Designing a minibinder against a nuclear transport factor 2 family protein

A glutamate stands out from one of this target's helices, with a leucine right beside it, putting a negative charge at the edge of a greasy patch. The target is a nuclear transport factor 2 family protein from Alphaproteobacteria, possibly a single domain of it, and the binder was a 63-residue minibinder with two helices. All structures and binding effects here were computed, and none is an experimental result.

The target sequence: MSDTFNDTSIDEITALLGEYFDGLYDGDLEKFGRVFHPDSRLYSTDGTSITDMSRAQYFELIGGRDSARSQGLKRHDRIVSIHKSGPDTAHAVVNCAIPPRYFTDYLTLMRTSEGWRIISKSYHTDVHE

The starting binder: SNMTKEEKREYLKDKLARKQAIQERVKEALKNSTSEEERALYREILIVLAIIIAAILYKLKQV

That glutamate is the target's Glu30. In the starting model, the binder's Arg25 formed a salt bridge with it while Tyr42 and Ile45 lay against it. Further along the binder's second helix, Val48, Ile51 and Ile52 covered the target's stretch from Phe59 to Gly64. From the first helix, Tyr11, Lys15 and Lys19 made hydrogen bonds around the target's Gly63 to Asp66. A script chose the edits, and each round was compared with the best binder so far, the working design.

The first round changed Ile45 to Ser, which was expected to reduce affinity sharply. The isoleucine, on the second helix, had rested on the target's Leu29 and Glu30, and with serine the binder could not be placed reliably. A small polar side chain probably left that greasy patch uncovered.

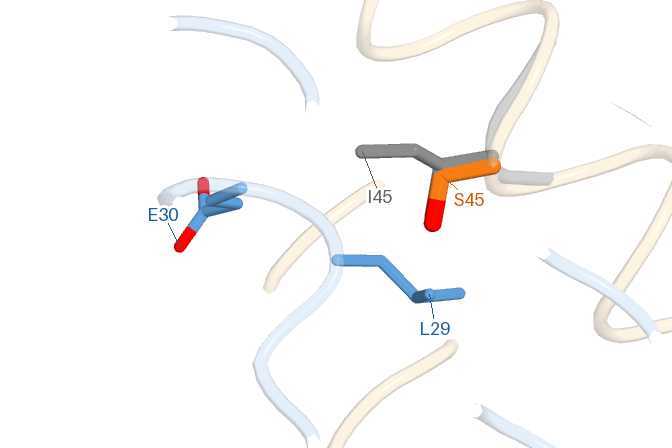
Ile45 to Ser, overlaid on the earlier pose near Leu29 and Glu30, with the old side chain gray, the new one orange and target residues blue. These views use one predicted model apiece and draw its polar contacts as dashes; the text follows the consensus of the predictions, so the two can differ.

Tyr42 to Lys, one turn away, was also expected to reduce affinity greatly. The ring had leaned on the target's Glu30, and the variant had no dependable binding geometry. Lysine can pair with glutamate, but its thin, flexible chain may have been a poor substitute for a broad ring.

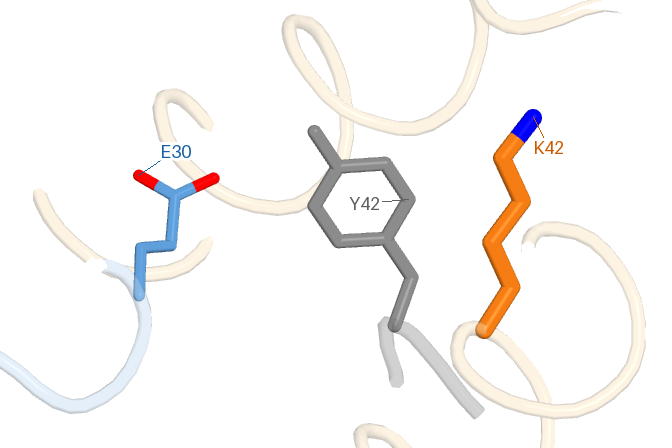
Tyr42 to Lys beside the target's Glu30, overlaid on the earlier pose.

Val26 to Tyr, on the first helix, was expected to enhance affinity. Valine had made no lasting contact, whereas tyrosine reached the target's Glu30, lay against it and hydrogen-bonded to its backbone. The binder's Leu41 now touched Glu30 too, and Tyr42 gained a hydrogen bond to it, although Arg25 lost its salt bridge. Enclosing the glutamate more fully seems to have outweighed that loss. Tyr26 entered the working design.

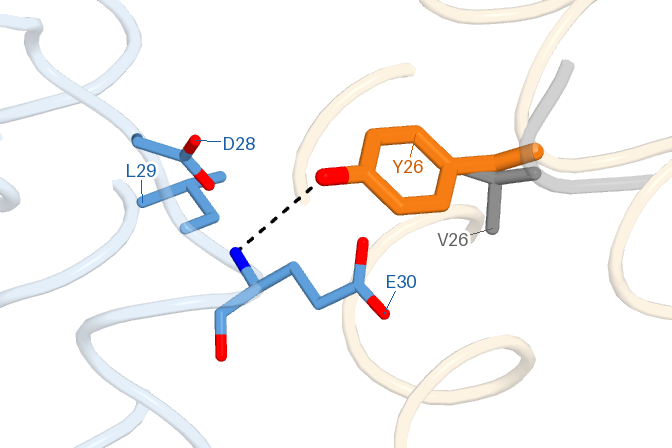
Val26 to Tyr near the target's Asp28, Leu29 and Glu30.

The next round combined Ile22 to Thr, Tyr26 back to Val and Glu28 to Ala, leaving expected affinity about the same. Binder positions 22 and 28 had no steady contact before or after. Valine only grazed the target's Glu30, the new contacts from Leu41 and Tyr42 disappeared, and Arg25 recovered its bridge. The other two edits may have offset the loss of tyrosine, but the contacts did not show how. The working design kept Tyr26.

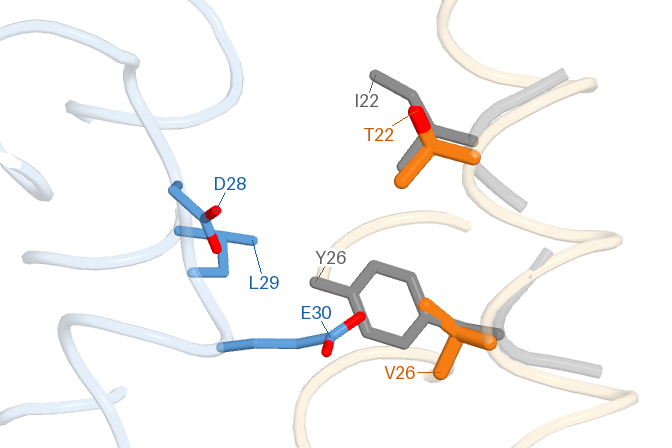
Tyr26 to Val and Ile22 to Thr, with the target's Asp28, Leu29 and Glu30.

With Tyr42 to Arg, a large reduction in affinity was expected. Tyrosine had supplied both packing and a hydrogen bond to the target's Glu30, and the arginine variant gave no trustworthy pose. In this sequence, an opposite charge apparently did not make up for the ring.

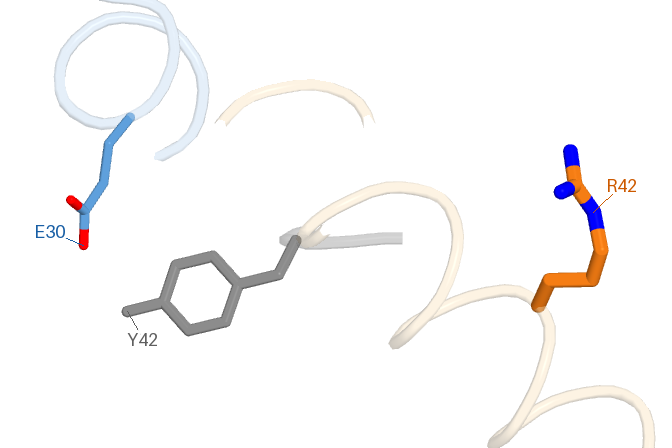
Tyr42 to Arg, overlaid on the earlier pose next to the target's Glu30.

Lys59 to Glu, near the end of the binder's second helix, was expected to enhance affinity and was carried forward. Neither side chain held a contact with the target, so the interface offered no explanation. The charge reversal might have acted within the binder itself.

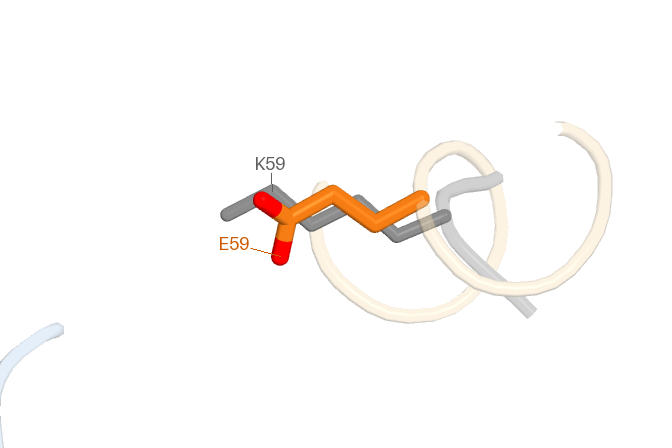
Lys59 to Glu, with no target residue close enough to be drawn.

Tyr26 to Lys was expected to reduce affinity severely. It removed the ring and its hydrogen bond to the backbone of the target's Glu30, and no convincing complex emerged. Since valine had been tolerated here, losing the ring was probably not the whole cause; a positive charge next to the binder's Arg25 may have added to the trouble.

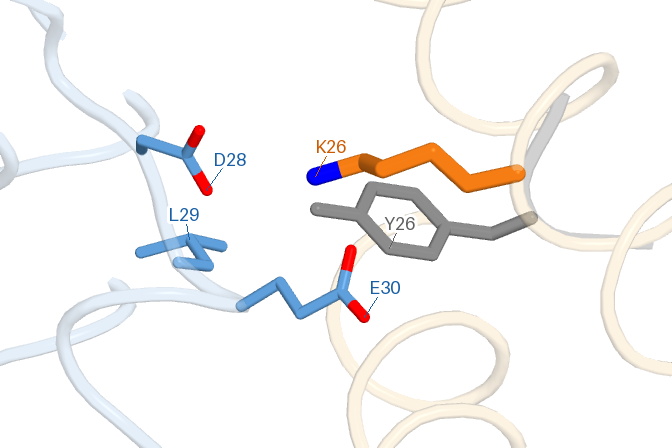
Tyr26 to Lys, overlaid on the earlier pose by the target's Asp28, Leu29 and Glu30.

Glu37 to Asn, at the start of the second helix, was expected to reduce affinity. The glutamate had sat near a like charge, the target's loop residue Glu114, and asparagine replaced that pairing with a hydrogen bond. This looked like better chemistry, so the contacts did not account for the result.

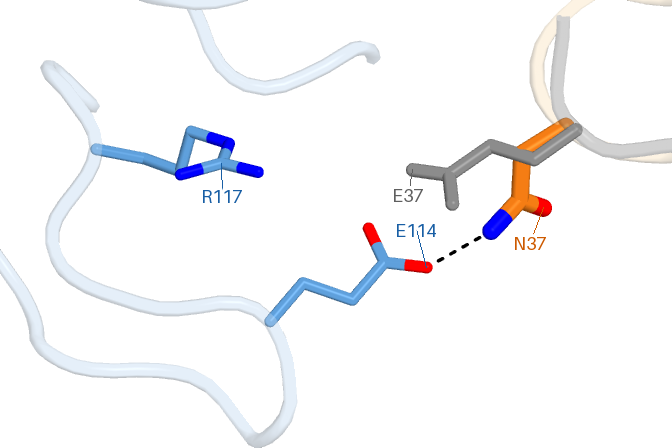
Glu37 to Asn near the target's Glu114 and Arg117.

For Ile52 to Phe, the expected reduction in affinity was large. Isoleucine had lain over the target's Gly63 and Gly64, and the ring reached Glu60 as well. New contacts appeared from the binder's Tyr26, Leu41 and Val48, but Lys15 lost its hydrogen bond to Gly64, Arg18 lost a salt bridge to Asp66, and Ile51 came away from Glu60. Glycines let a partner approach the backbone closely, and the bulkier ring probably pushed the binder out of that fit.

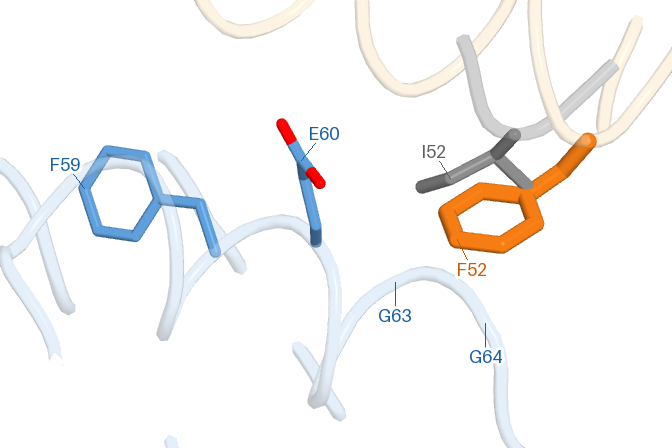
Ile52 to Phe against the target's Phe59, Glu60, Gly63 and Gly64.

Lys15 to Pro, Glu44 to Trp and Ile52 to Trp came together and were expected to reduce affinity heavily. The original residues had bonded to the target's Gly64 backbone, paired with Arg55 and covered the glycines, respectively. No reliable pose remained. Proline disrupts helices and tryptophan needs room, but the blame could not be assigned to one edit.

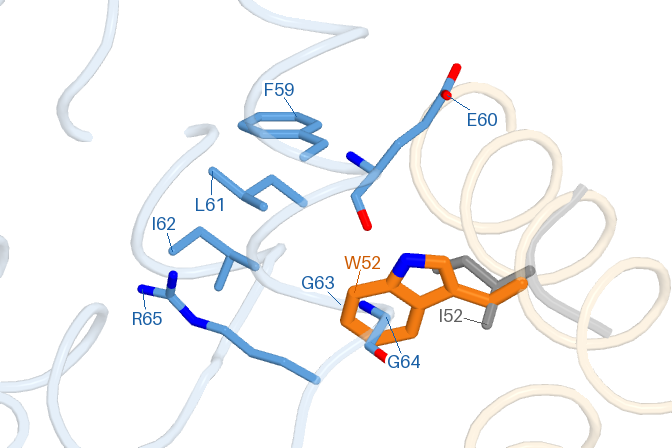
Ile52 to Trp, overlaid on the earlier pose along the target's Phe59 to Arg65.

Glu37 to Arg was expected to reduce affinity by a wide margin. Yet arginine lay against the target's Glu114 and turned a like-charge pairing into a salt bridge. Again, the contacts left the outcome unexplained.

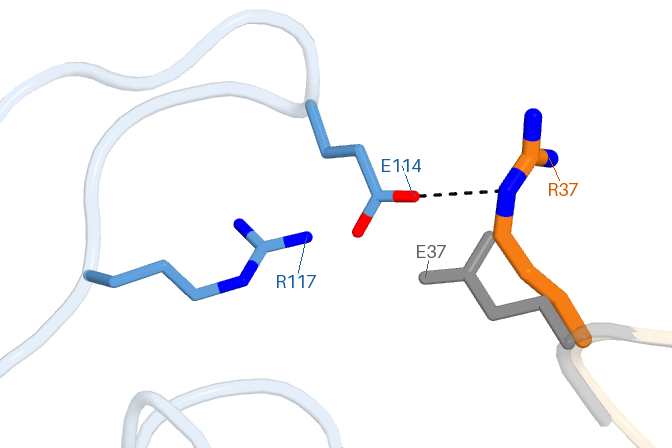
Glu37 to Arg with the target's Glu114 and Arg117.

Val48 to Ile made no real difference to expected affinity and was not kept. Both side chains, midway along the second helix, sat on the target's Phe59 and Glu60, though the binder's Glu44 lost its touch on Phe59. The spot seemed to have room for an extra carbon without rewarding it.

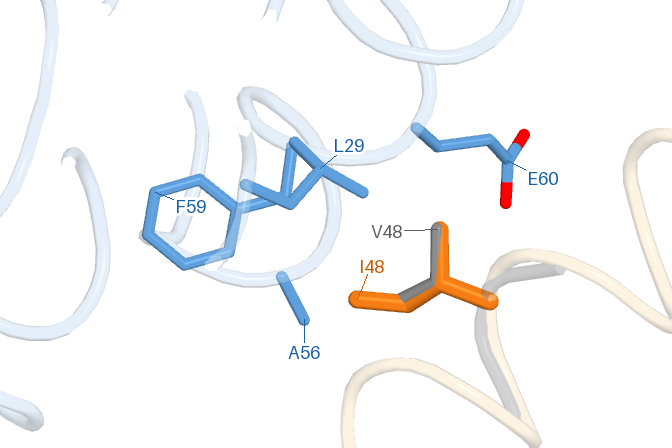
Val48 to Ile among the target's Leu29, Ala56, Phe59 and Glu60.

A round of Tyr11 to Trp, Tyr26 to His and Tyr42 to Phe was expected to reduce affinity steeply. Tyr11 had hydrogen-bonded to the target's Asp66 and the other two to Glu30, and without them the binder's placement became uncertain. Every replacement kept a ring but lacked the hydroxyl, which suggests that those hydrogen bonds mattered collectively, although ring size changed too.

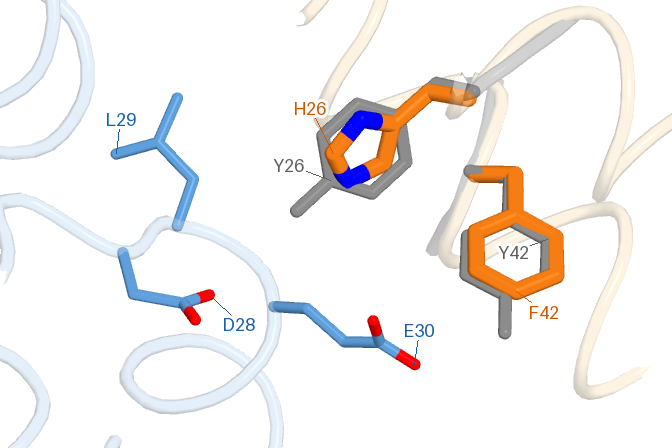
Tyr26 to His and Tyr42 to Phe, overlaid on the earlier pose near the target's Asp28, Leu29 and Glu30.

After Glu37 to Lys, expected affinity was essentially unchanged, and the working design kept its glutamate. Lysine formed a salt bridge with the target's Glu114. Elsewhere, the binder's Lys19 gained a hydrogen bond to the Arg65 backbone and Glu44 slipped off Phe59. With neither lysine nor arginine helping, charge pairing at this edge appeared to be worth little.

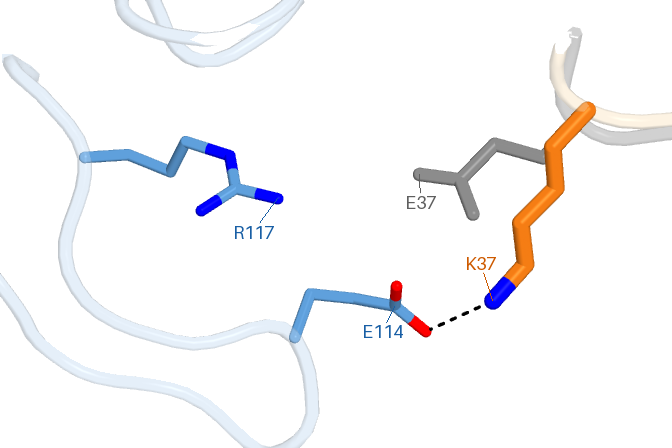
Glu37 to Lys beside the target's Glu114 and Arg117.

Tyr42 to Arg was then tried again, and this time expected affinity held about level, so it was not adopted. A salt bridge to the target's Glu30 replaced the tyrosine's packing and hydrogen bond. The only sequence difference from the earlier attempt was the binder's Glu59, far from this spot. Either that background mattered or the earlier prediction was fragile.

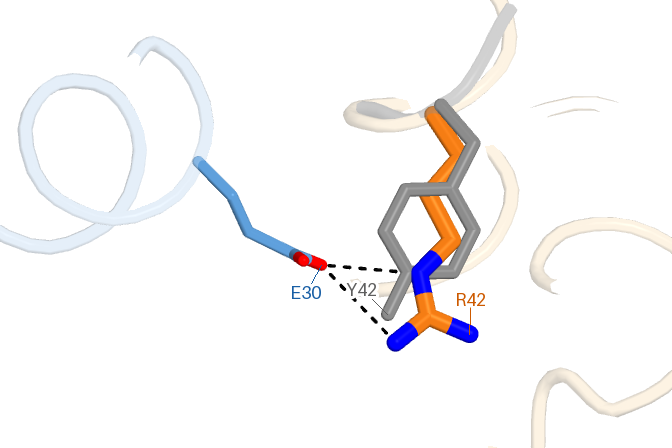
Tyr42 to Arg with the target's Glu30.

Glu44 to Arg was expected to reduce affinity drastically. This second-helix glutamate had formed a salt bridge with the target's Arg55 and touched Phe59, and the variant found no well-defined pose. Setting one positive charge against another most likely turned attraction into repulsion.

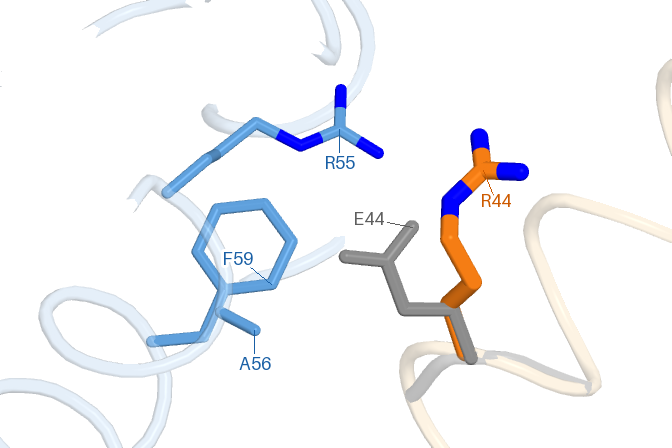
Glu44 to Arg, overlaid on the earlier pose facing the target's Arg55, Ala56 and Phe59.

Together, Tyr11 to Arg, Glu37 to Pro and Tyr42 to Phe were expected to reduce affinity. Position 11 lost its hold on the target's Asp66, and position 37 no longer met Glu114. Phenylalanine still leaned on Glu30 but could not hydrogen-bond to it, and the binder's Glu38 now sat near that same negative charge. Any of these could have contributed.

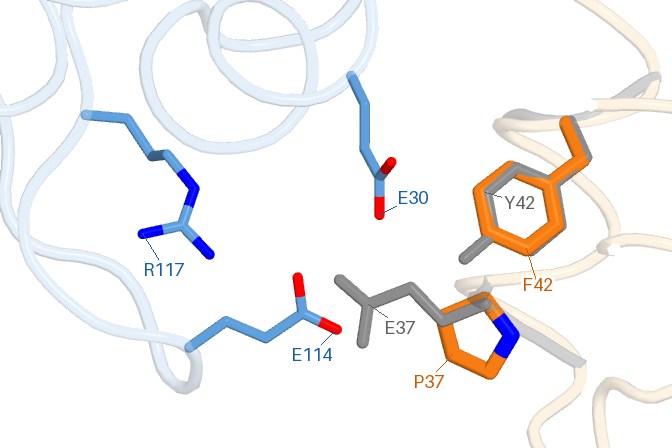
Tyr42 to Phe and Glu37 to Pro, with the target's Glu30, Glu114 and Arg117.

Lys19 to Arg, on the first helix, was expected to reduce affinity despite conserving the charge. Lysine had hydrogen-bonded to the backbone of the target's Gly63, and arginine reached both that and the Arg65 backbone. The added bond brought no predicted benefit, and the contacts did not reveal why.

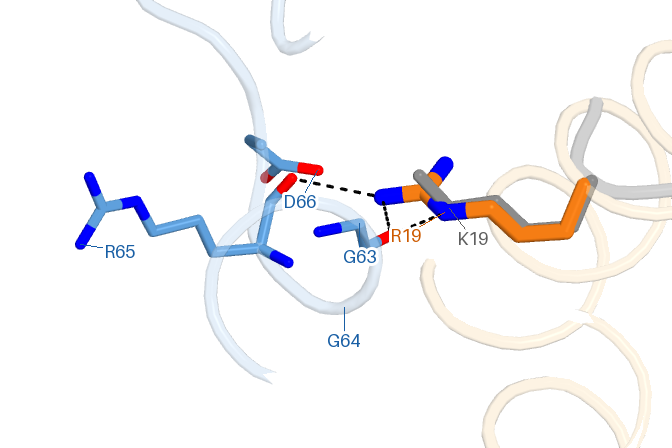
Lys19 to Arg near the target's Gly63, Gly64, Arg65 and Asp66.

The combination of Tyr42 to Arg, Val48 to Ile and Ala50 to Asp was expected to enhance affinity, and all three were kept. Arginine both lay along the target's Glu30 and formed a salt bridge with it, while isoleucine covered Phe59 and Glu60 as valine had. Position 50 made no steady contact either way. The binder's Glu38 came near Glu30, and Glu44 left Phe59. The first two edits had each been neutral alone on this working design, so the gain may have come from Asp50 or from the combination.

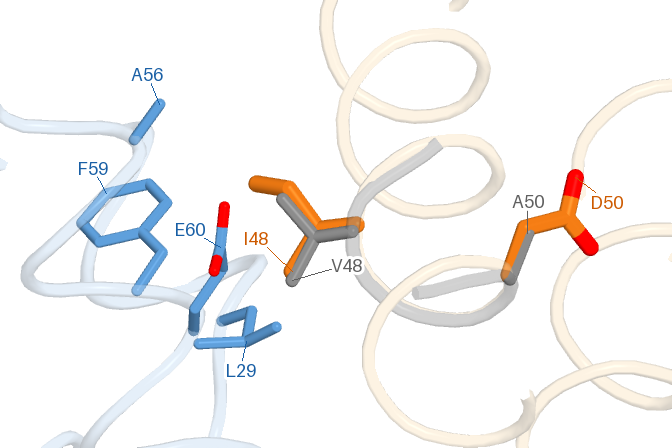
Val48 to Ile and Ala50 to Asp, with the target's Leu29, Ala56, Phe59 and Glu60.

That round produced the best design overall, carrying Tyr26, Arg42, Ile48, Asp50 and Glu59. Its interface was modelled with confidence, and its expected affinity was far above that of the start.

The final binder: SNMTKEEKREYLKDKLARKQAIQERYKEALKNSTSEEERALRREILIILDIIIAAILYELKQV

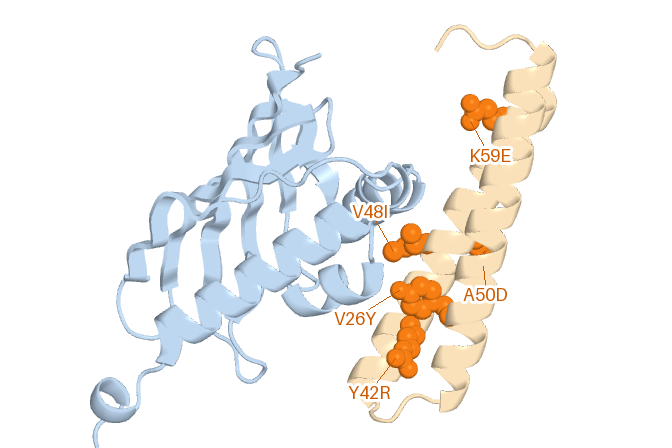
The whole final complex, with the target pale blue, the binder pale orange and side chains that differ from the start as orange spheres.

For this target, the predictions favor a binder that surrounds Glu30 and covers the neighboring Leu29. That means a hydrophobic isoleucine at binder position 45, preferably tyrosine at 26, and tyrosine or, depending on the background, arginine at 42. They also favor glutamate at 44 opposite the target's Arg55, valine or isoleucine at 48 over Phe59, and isoleucine at 52 over the glycines. On the first helix, they support keeping Lys19 and, less directly, Tyr11 and Lys15 to bond with the target's Gly63 to Asp66.

The choices to avoid, by these predictions, are serine at 45, lysine at 26 or 42, arginine at 44 and a bulky ring at 52. They also favor leaving the binder's Glu37 alone, since neither a hydrogen bond nor a salt bridge to the target's Glu114 improved predicted affinity.